Designing a minibinder against a DoxX family protein, one trial at a time

The target is a DoxX family protein from Pseudomonadota, and its sequence, which may be one domain of the full protein, is: MFLSPTFEARLGKTGAGILRYSLVFFFLAFGLYKFTPHEAAAIAPLMAHSPVLFWAGPTLGEQGASNFIGVIEIAMGLMVATRSFAPRISALGSLGMAGALVTTLSFLFTTPGLDPQSSDAGFLLKDLTLLGAALWSAGEAFAAARVAPMQGGRFAMEAA

The binder is a 64-residue minibinder, and its starting sequence is: SMQDTIDLLKEIAQELADGAAELKREADENGEGDDEAIEDKIDDLTALSITLNGVAAFLQQATN

In silico complex, binder last:
Amino acid sequence: MFLSPTFEARLGKTGAGILRYSLVFFFLAFGLYKFTPHEAAAIAPLMAHSPVLFWAGPTLGEQGASNFIGVIEIAMGLMVATRSFAPRISALGSLGMAGALVTTLSFLFTTPGLDPQSSDAGFLLKDLTLLGAALWSAGEAFAAARVAPMQGGRFAMEAA
Amino acid sequence: SMQDTIDLLKEIAQELADGAAELKREADENGEGDDEAIEDKIDDLTALSITLNGVAAFLQQATN
């Protein structure tokens, strides 16, 4: 008994779709959730101790800082969602996601008192898998963008 | 409001699902049912519809 090449290709394509749209889901869902006081309060200490984000709370306020990150997350989620018609935009969004996930993972090292074996650290460590998905998504979308100009009127924004 | 956002996400998800179904119907009528590029677009519209419904459900649960 063996798997057919067609079935094996379907497994890979399905997995790729799940990875890409999981990225879209997480960034849209958590980006929109950052407009709530609950999420703003939860991320405040992580941002305060981040060398990249320490300025946001004092400058924008707790809710303002959360909203700022939320807008960025939503934008990257929307960019990746354009994969089928704007692969270059999707690739750039995926790179942005990778940068955001590196920043999130860095909280394990910059937040005082965060136990690497705690359940909170466990949630942050799962972002390592998402980082892998984001890097894969960027690579595949850049490759697709190399072919996309050959599909004609699909890039109306090139004419604009 | 967050409820308005949830309702909007569901509406967009439905429009995407309807668009995928229409594209499928047009492809079948034109003999393009085996076109990989068209099949990929149908799959992407469907997956995005499912994704937006998922985001709406997450936000609904988080705000109840």

Every structure and every effect on binding described here is computed, not measured, so experiments could disagree.

Trial 1: what happens when the starting design, our first baseline, takes p.Leu48Phe on its second helix?

Prediction: the mutation is expected to help, and it becomes part of the baseline. Leu48 rests against the target's Tyr21 and Ala81. Phe48 keeps both neighbors and also reaches the target's Val24, while the binder's Thr51 now meets Tyr21 as well. A likely reason is that the larger aromatic ring covers more of this greasy, partly aromatic patch.

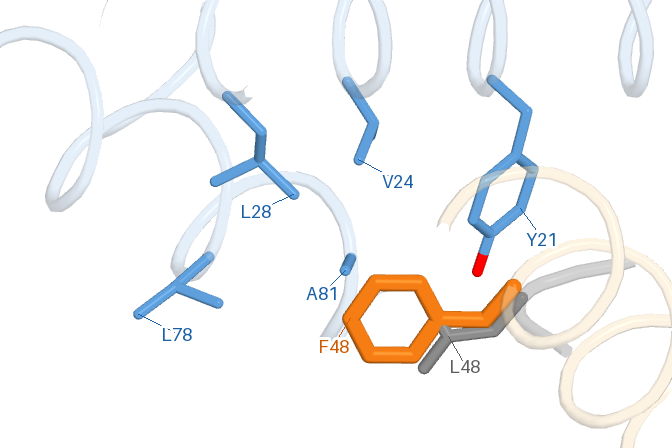
p.Leu48Phe, with the old side chain in gray, the new one in orange and the target's Tyr21, Val24, Leu28, Leu78 and Ala81 in blue. Dashes in these pictures mark polar contacts in a single prediction; the text follows the consensus of the predictions, so the two can differ.

Trial 2: can the baseline take p.Leu9Phe on helix 1 together with p.Leu59Ile on helix 2?

Prediction: the pair is expected to hurt, so the baseline stays as it is. Residue 9 touches the target's Leu32 both as leucine and as phenylalanine. Residue 59 keeps Leu32 and Tyr33 and adds Ala29 when it becomes isoleucine. On paper nothing is lost, so the contacts don't explain the result, and the trial can't say which mutation is responsible.

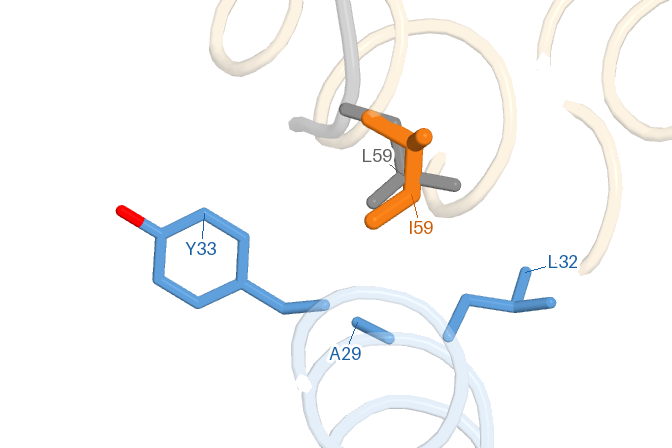
p.Leu59Ile beside the target's Ala29, Leu32 and Tyr33.

Trial 3: what do p.Ala47Leu and p.Phe58Asp, both on helix 2, do together?

Prediction: they are expected to hurt badly, and neither is kept. In the baseline, Ala47 sits against the target's Tyr21, and Phe58 nestles among Phe25, Ala29, Phe30 and Tyr33. With both mutations the model no longer settles on a dependable placement for the binder, so there are no new contacts to read. Putting a charged aspartate among those mostly greasy residues probably contributes, though the larger side chain at 47 could matter too.

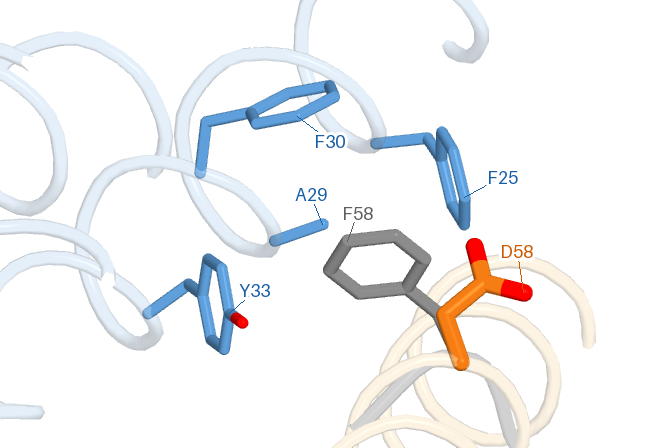
p.Phe58Asp laid onto the earlier design's pose, with the target's Phe25, Ala29, Phe30 and Tyr33.

Trial 4: how does the baseline respond to p.Leu9Phe on helix 1 combined with p.Ala62Ser near the end of helix 2?

Prediction: this pair is expected to hurt badly, and the baseline is unchanged. Before the change, Leu9 lies on the target's Leu32 and Ala62 on its Tyr33. Afterward the predicted complex is too uncertain to show what replaces those contacts. Serine is more polar than alanine, which may suit the spot beside Tyr33 less well, but p.Leu9Phe is present too and the two effects can't be separated.

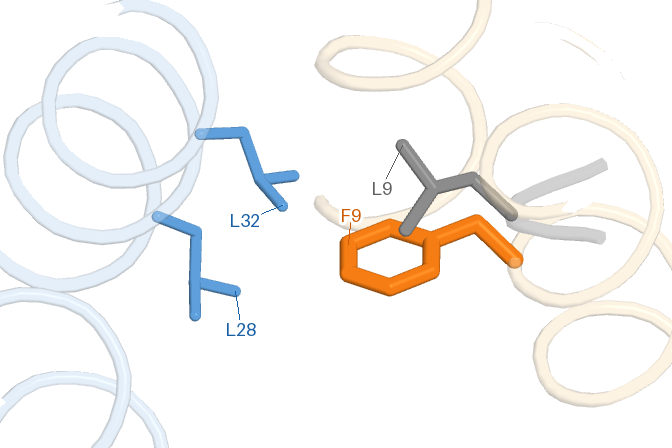
p.Leu9Phe near the target's Leu28 and Leu32.

Trial 5: what does p.Gly54Gln do on its own, in the middle of helix 2?

Prediction: the mutation is expected to hurt badly, and glycine stays. Gly54 only grazes the target's Phe25, whereas Gln54 makes fuller contact with the same residue. More contact does not mean better binding here. One plausible reading is that a long, polar side chain is a poor fit where the baseline has almost no side chain at all, next to a greasy aromatic ring.

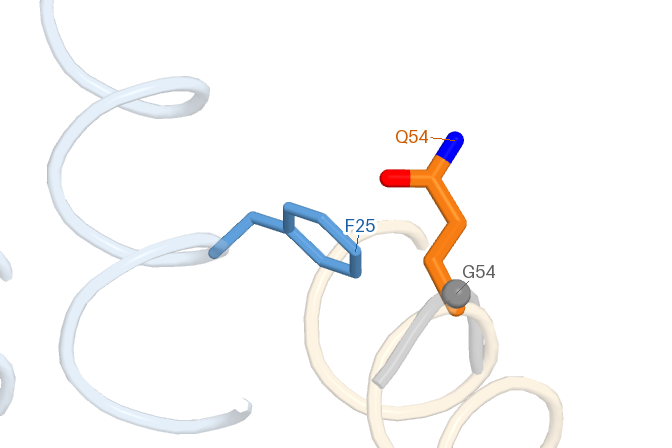
p.Gly54Gln beside the target's Phe25.

Trial 6: what if p.Asp44Phe and p.Val55Leu, both on helix 2, go in together?

Prediction: the combination is expected to hurt badly, so the baseline holds. Asp44 starts out hydrogen bonded to the target's Tyr21 and Ser84, and Val55 lies against Phe25, Leu28 and Ala29. The model can't place the changed binder reliably. Phenylalanine has no polar group in its side chain with which to replace aspartate's hydrogen bonds, which may be much of the problem, but the part played by p.Val55Leu remains unknown.

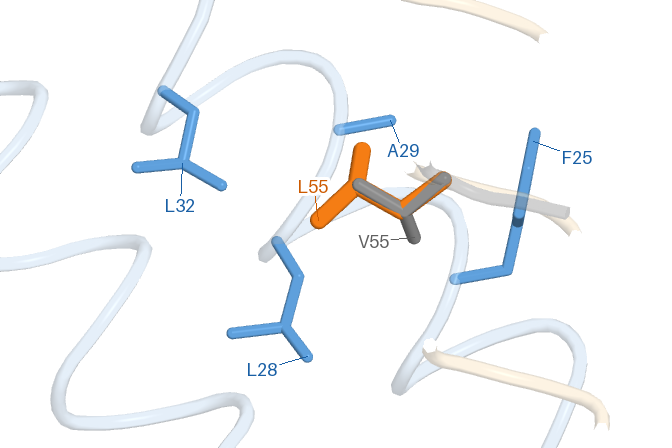
p.Val55Leu laid onto the earlier design's pose, with the target's Phe25, Leu28, Ala29 and Leu32.

Trial 7: do p.Thr51Ile and p.Leu59Ile, two more changes on helix 2, suit the baseline?

Prediction: together they are expected to hurt badly, and both are dropped. Residue 51 meets the target's Tyr21, Val24 and Phe25 before and after, and residue 59 likewise keeps Leu32 and Tyr33. The visible loss is elsewhere, where the binder's Phe58 no longer touches Phe25. That loss may be part of the cause, but it looks small beside so large a drop, and the trial doesn't tell the two mutations apart.

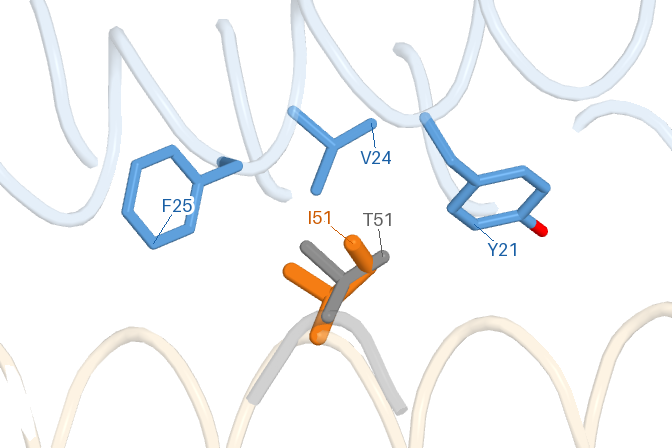
p.Thr51Ile with the target's Tyr21, Val24 and Phe25.

Trial 8: does it matter if the negative charge at position 43 goes, through p.Asp43Asn on helix 2?

Prediction: the mutation is expected to make little difference, and the baseline keeps its aspartate. Asp43 is only loosely near the target's Lys13, and Asn43 has no lasting contact with the target. Asparagine is similar in size but uncharged, so any attraction to the lysine should weaken. The likely reason this costs so little is that there was hardly any contact to lose.

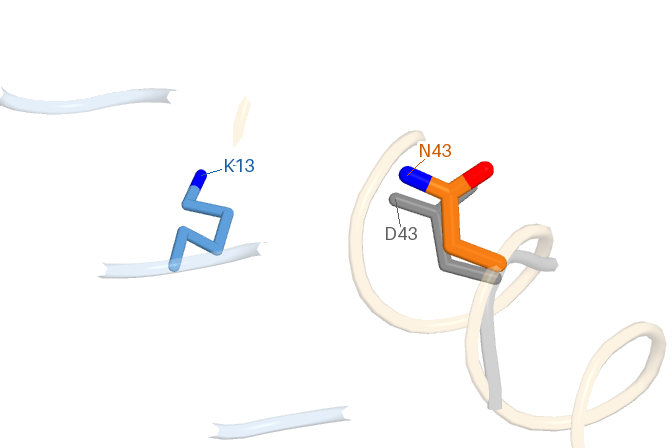
p.Asp43Asn near the target's Lys13.

Trial 9: what follows from p.Leu16Thr and p.Leu23Ile on helix 1 plus p.Ala47Gly on helix 2?

Prediction: the trio is expected to hurt badly, and none of it is carried forward. Residues 16 and 23 have no steady contact with the target in either version. Ala47 rests on the target's Tyr21, while Gly47 scarcely meets it, and Thr51 loses Tyr21 too. Asp44 does gain a hydrogen bond from its backbone to Tyr21. Losing alanine's small greasy side chain may weaken the hold on Tyr21, but the helix 1 changes could be just as important.

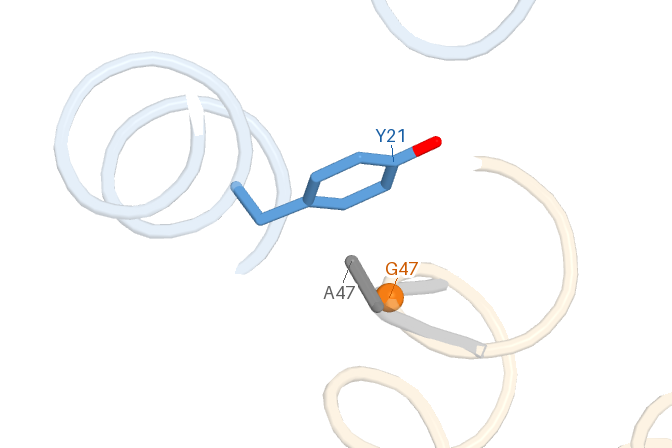
p.Ala47Gly beside the target's Tyr21.

Trial 10: can p.Glu22Lys on helix 1 and p.Thr46Ile on helix 2 change anything, given that both sit away from the target?

Prediction: the pair is expected to help, and both mutations join the baseline. Neither residue touches the target before or after. The differences lie nearby: Lys41 now rests on the target's Ser84, and Asp44 gains a backbone hydrogen bond to Tyr21 and a side-chain hydrogen bond to the backbone of Ser84, while Thr51 gives up Tyr21. Those gains fit the better result, but how two distant mutations would produce them, or which one matters, is not clear.

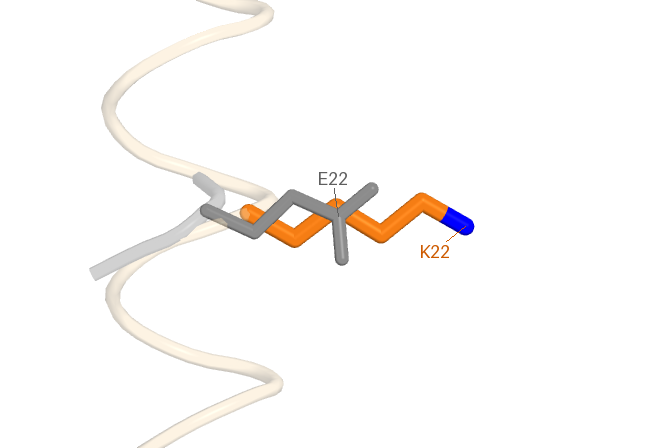
p.Glu22Lys, with no target residue close enough to be drawn.

Trial 11: how does the new baseline cope with p.Met2Gly and p.Leu16Glu on helix 1 and p.Leu59Lys on helix 2?

Prediction: the three together are expected to hurt badly, so the baseline stands. Met2 has only slight contact with the target's Leu32 and Thr36, Leu16 has none that lasts, and Leu59 sits firmly against Leu32 and Tyr33. No trustworthy placement emerges for the changed binder. A charged lysine in place of a greasy leucine beside Leu32 is a reasonable suspect, though not a proven one.

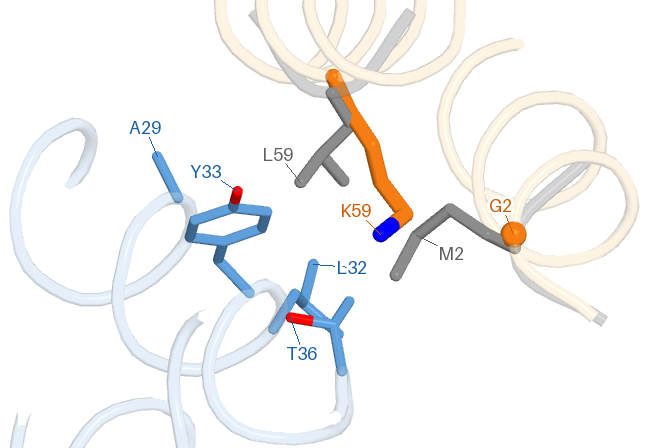
p.Leu59Lys and p.Met2Gly laid onto the earlier design's pose, with the target's Ala29, Leu32, Tyr33 and Thr36.

Trial 12: what do p.Lys41Asn and p.Leu52Met, both on helix 2, do to the baseline?

Prediction: they are expected to hurt badly, and the baseline keeps Lys41 and Leu52. Lys41 lies along the target's Ser84 and Phe85, but Asn41 has just a faint touch on Ser84. Met52 gains a proper contact with Leu28, and Thr51 regains Tyr21. Against that, Asp44 loses its hydrogen bond to the backbone of Ser84, and Phe48 loses Val24. Asparagine's shorter side chain may explain the loss of Phe85, but the overall drop belongs to the pair.

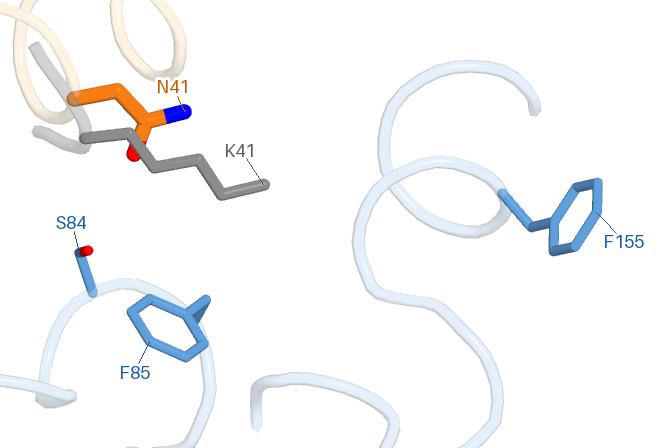
p.Lys41Asn with the target's Ser84, Phe85 and Phe155.

Trial 13: what does p.Asp44Leu do alone on helix 2?

Prediction: it is expected to hurt badly, and aspartate remains. Asp44 touches Tyr21 and Ser84, and its side chain hydrogen bonds to Ser84, including that residue's backbone. Its own backbone also bonds to Tyr21. With leucine, the model loses confidence in how the binder sits. Leucine is similar in size but can't form side-chain hydrogen bonds, so the loss of polarity is the likeliest cause.

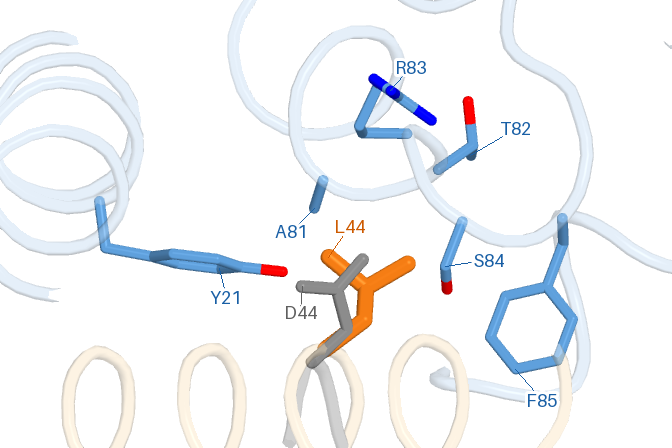
p.Asp44Leu laid onto the earlier design's pose, with the target's Tyr21, Ala81, Thr82, Arg83, Ser84 and Phe85.

Trial 14: what if p.Phe48Met and p.Gly54Lys are made together on helix 2?

Prediction: the two are expected to hurt badly, and neither is adopted. Phe48 covers the target's Tyr21, Val24, Leu28 and Ala81, and Gly54 comes just within reach of Phe25. The changed binder has no reliable predicted position. Methionine gives up the aromatic ring, and lysine brings length and charge to the spot near Phe25. Either could do harm, and this trial doesn't say which does.

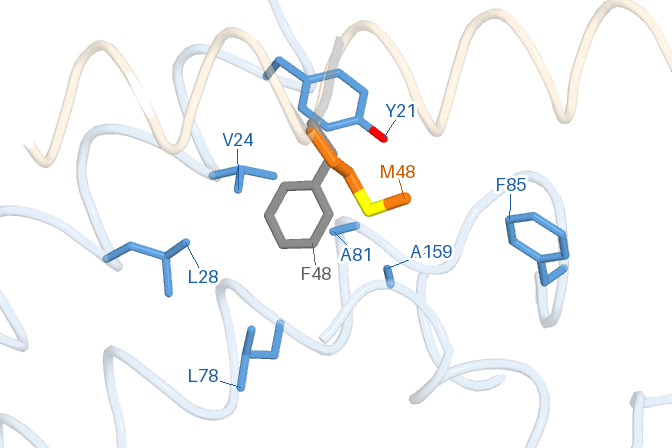
p.Phe48Met laid onto the earlier design's pose, with the target's Tyr21, Val24, Leu28, Leu78, Ala81, Phe85 and Ala159.

Trial 15: what do p.Glu11Lys and p.Gly19Leu on helix 1 and p.Gln60Lys on helix 2 do, all of them clear of the target?

Prediction: the set is expected to help, and all three enter the baseline. None of these residues has steady contact with the target in either version. The one recorded gain is that the binder's Thr63 now meets Tyr33. That seems too little to account for the improvement, and no single mutation can take the credit.

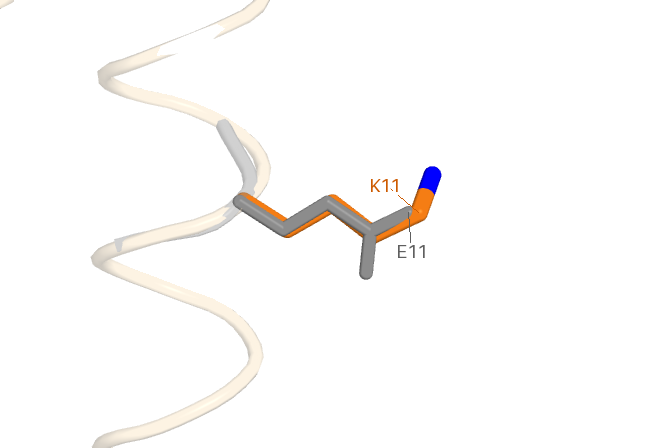
p.Glu11Lys, with no target residue close enough to be drawn.

Trial 16: does the baseline have room for tryptophan twice, as p.Thr5Trp on helix 1 and p.Thr51Trp on helix 2?

Prediction: the pair is expected to hurt badly, and both threonines stay. Thr5 rests on the target's Leu32, and Thr51 on Val24 and Phe25. With two tryptophans, the predicted arrangement is no longer dependable. Tryptophan is far bulkier than threonine, so crowding is a fair guess at one site or both.

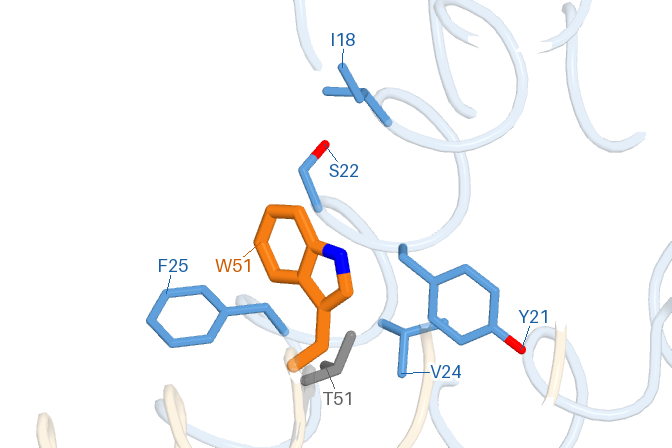
p.Thr51Trp with the target's Ile18, Tyr21, Ser22, Val24 and Phe25.

The best design overall is therefore the baseline set in trial 15, carrying p.Glu11Lys, p.Gly19Leu, p.Glu22Lys, p.Thr46Ile, p.Leu48Phe and p.Gln60Lys. It is predicted to bind much better than the starting design, through an interface the model places with confidence. Its sequence is: SMQDTIDLLKKIAQELADLAAKLKREADENGEGDDEAIEDKIDDLIAFSITLNGVAAFLKQATN

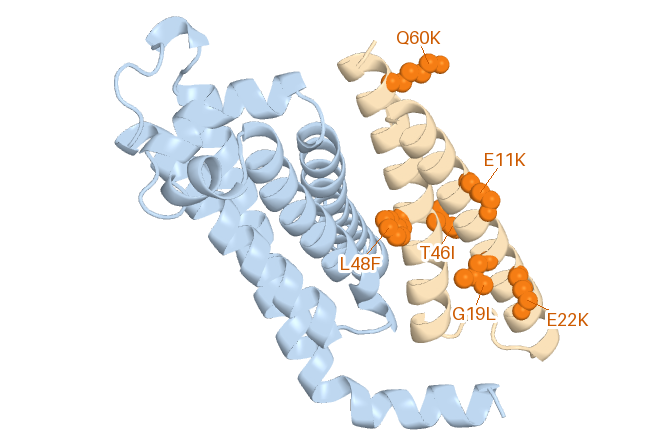
The whole final complex, with the target in pale blue, the binder in pale orange and the side chains that differ from the start as orange spheres.

What does this target want from a binder? The predictions favor a second helix that does most of the work. At position 48 they favor an aromatic phenylalanine against Tyr21, Val24 and Ala81, the clearest single gain at the interface. At 44 they favor aspartate, which hydrogen bonds with Ser84; leucine alone is expected to be costly there. Asp40 forms a salt bridge with Lys13 and was never varied, while the charge at neighboring 43 seems to matter little.

Farther along, the predictions favor greasy side chains at 55, 58 and 59, facing Phe25, Ala29, Leu32 and Tyr33, and small ones at 47, 51 and 62. Gly54 is best left alone, since glutamine by itself is expected to hurt badly. On helix 1, Thr5 and Leu9 both rest on Leu32, and no replacement tried at either is favored. Apart from those at 44, 48, 54 and 43, these lessons come from mutations made in company, so they are leanings and not rules.

The predictions also advise against putting charge into the greasy stretch, swapping in bulk where a small residue sits, or counting contacts as proof of better binding. Finally, mutations away from the target can matter: two such sets are expected to help, for reasons the contacts don't reveal.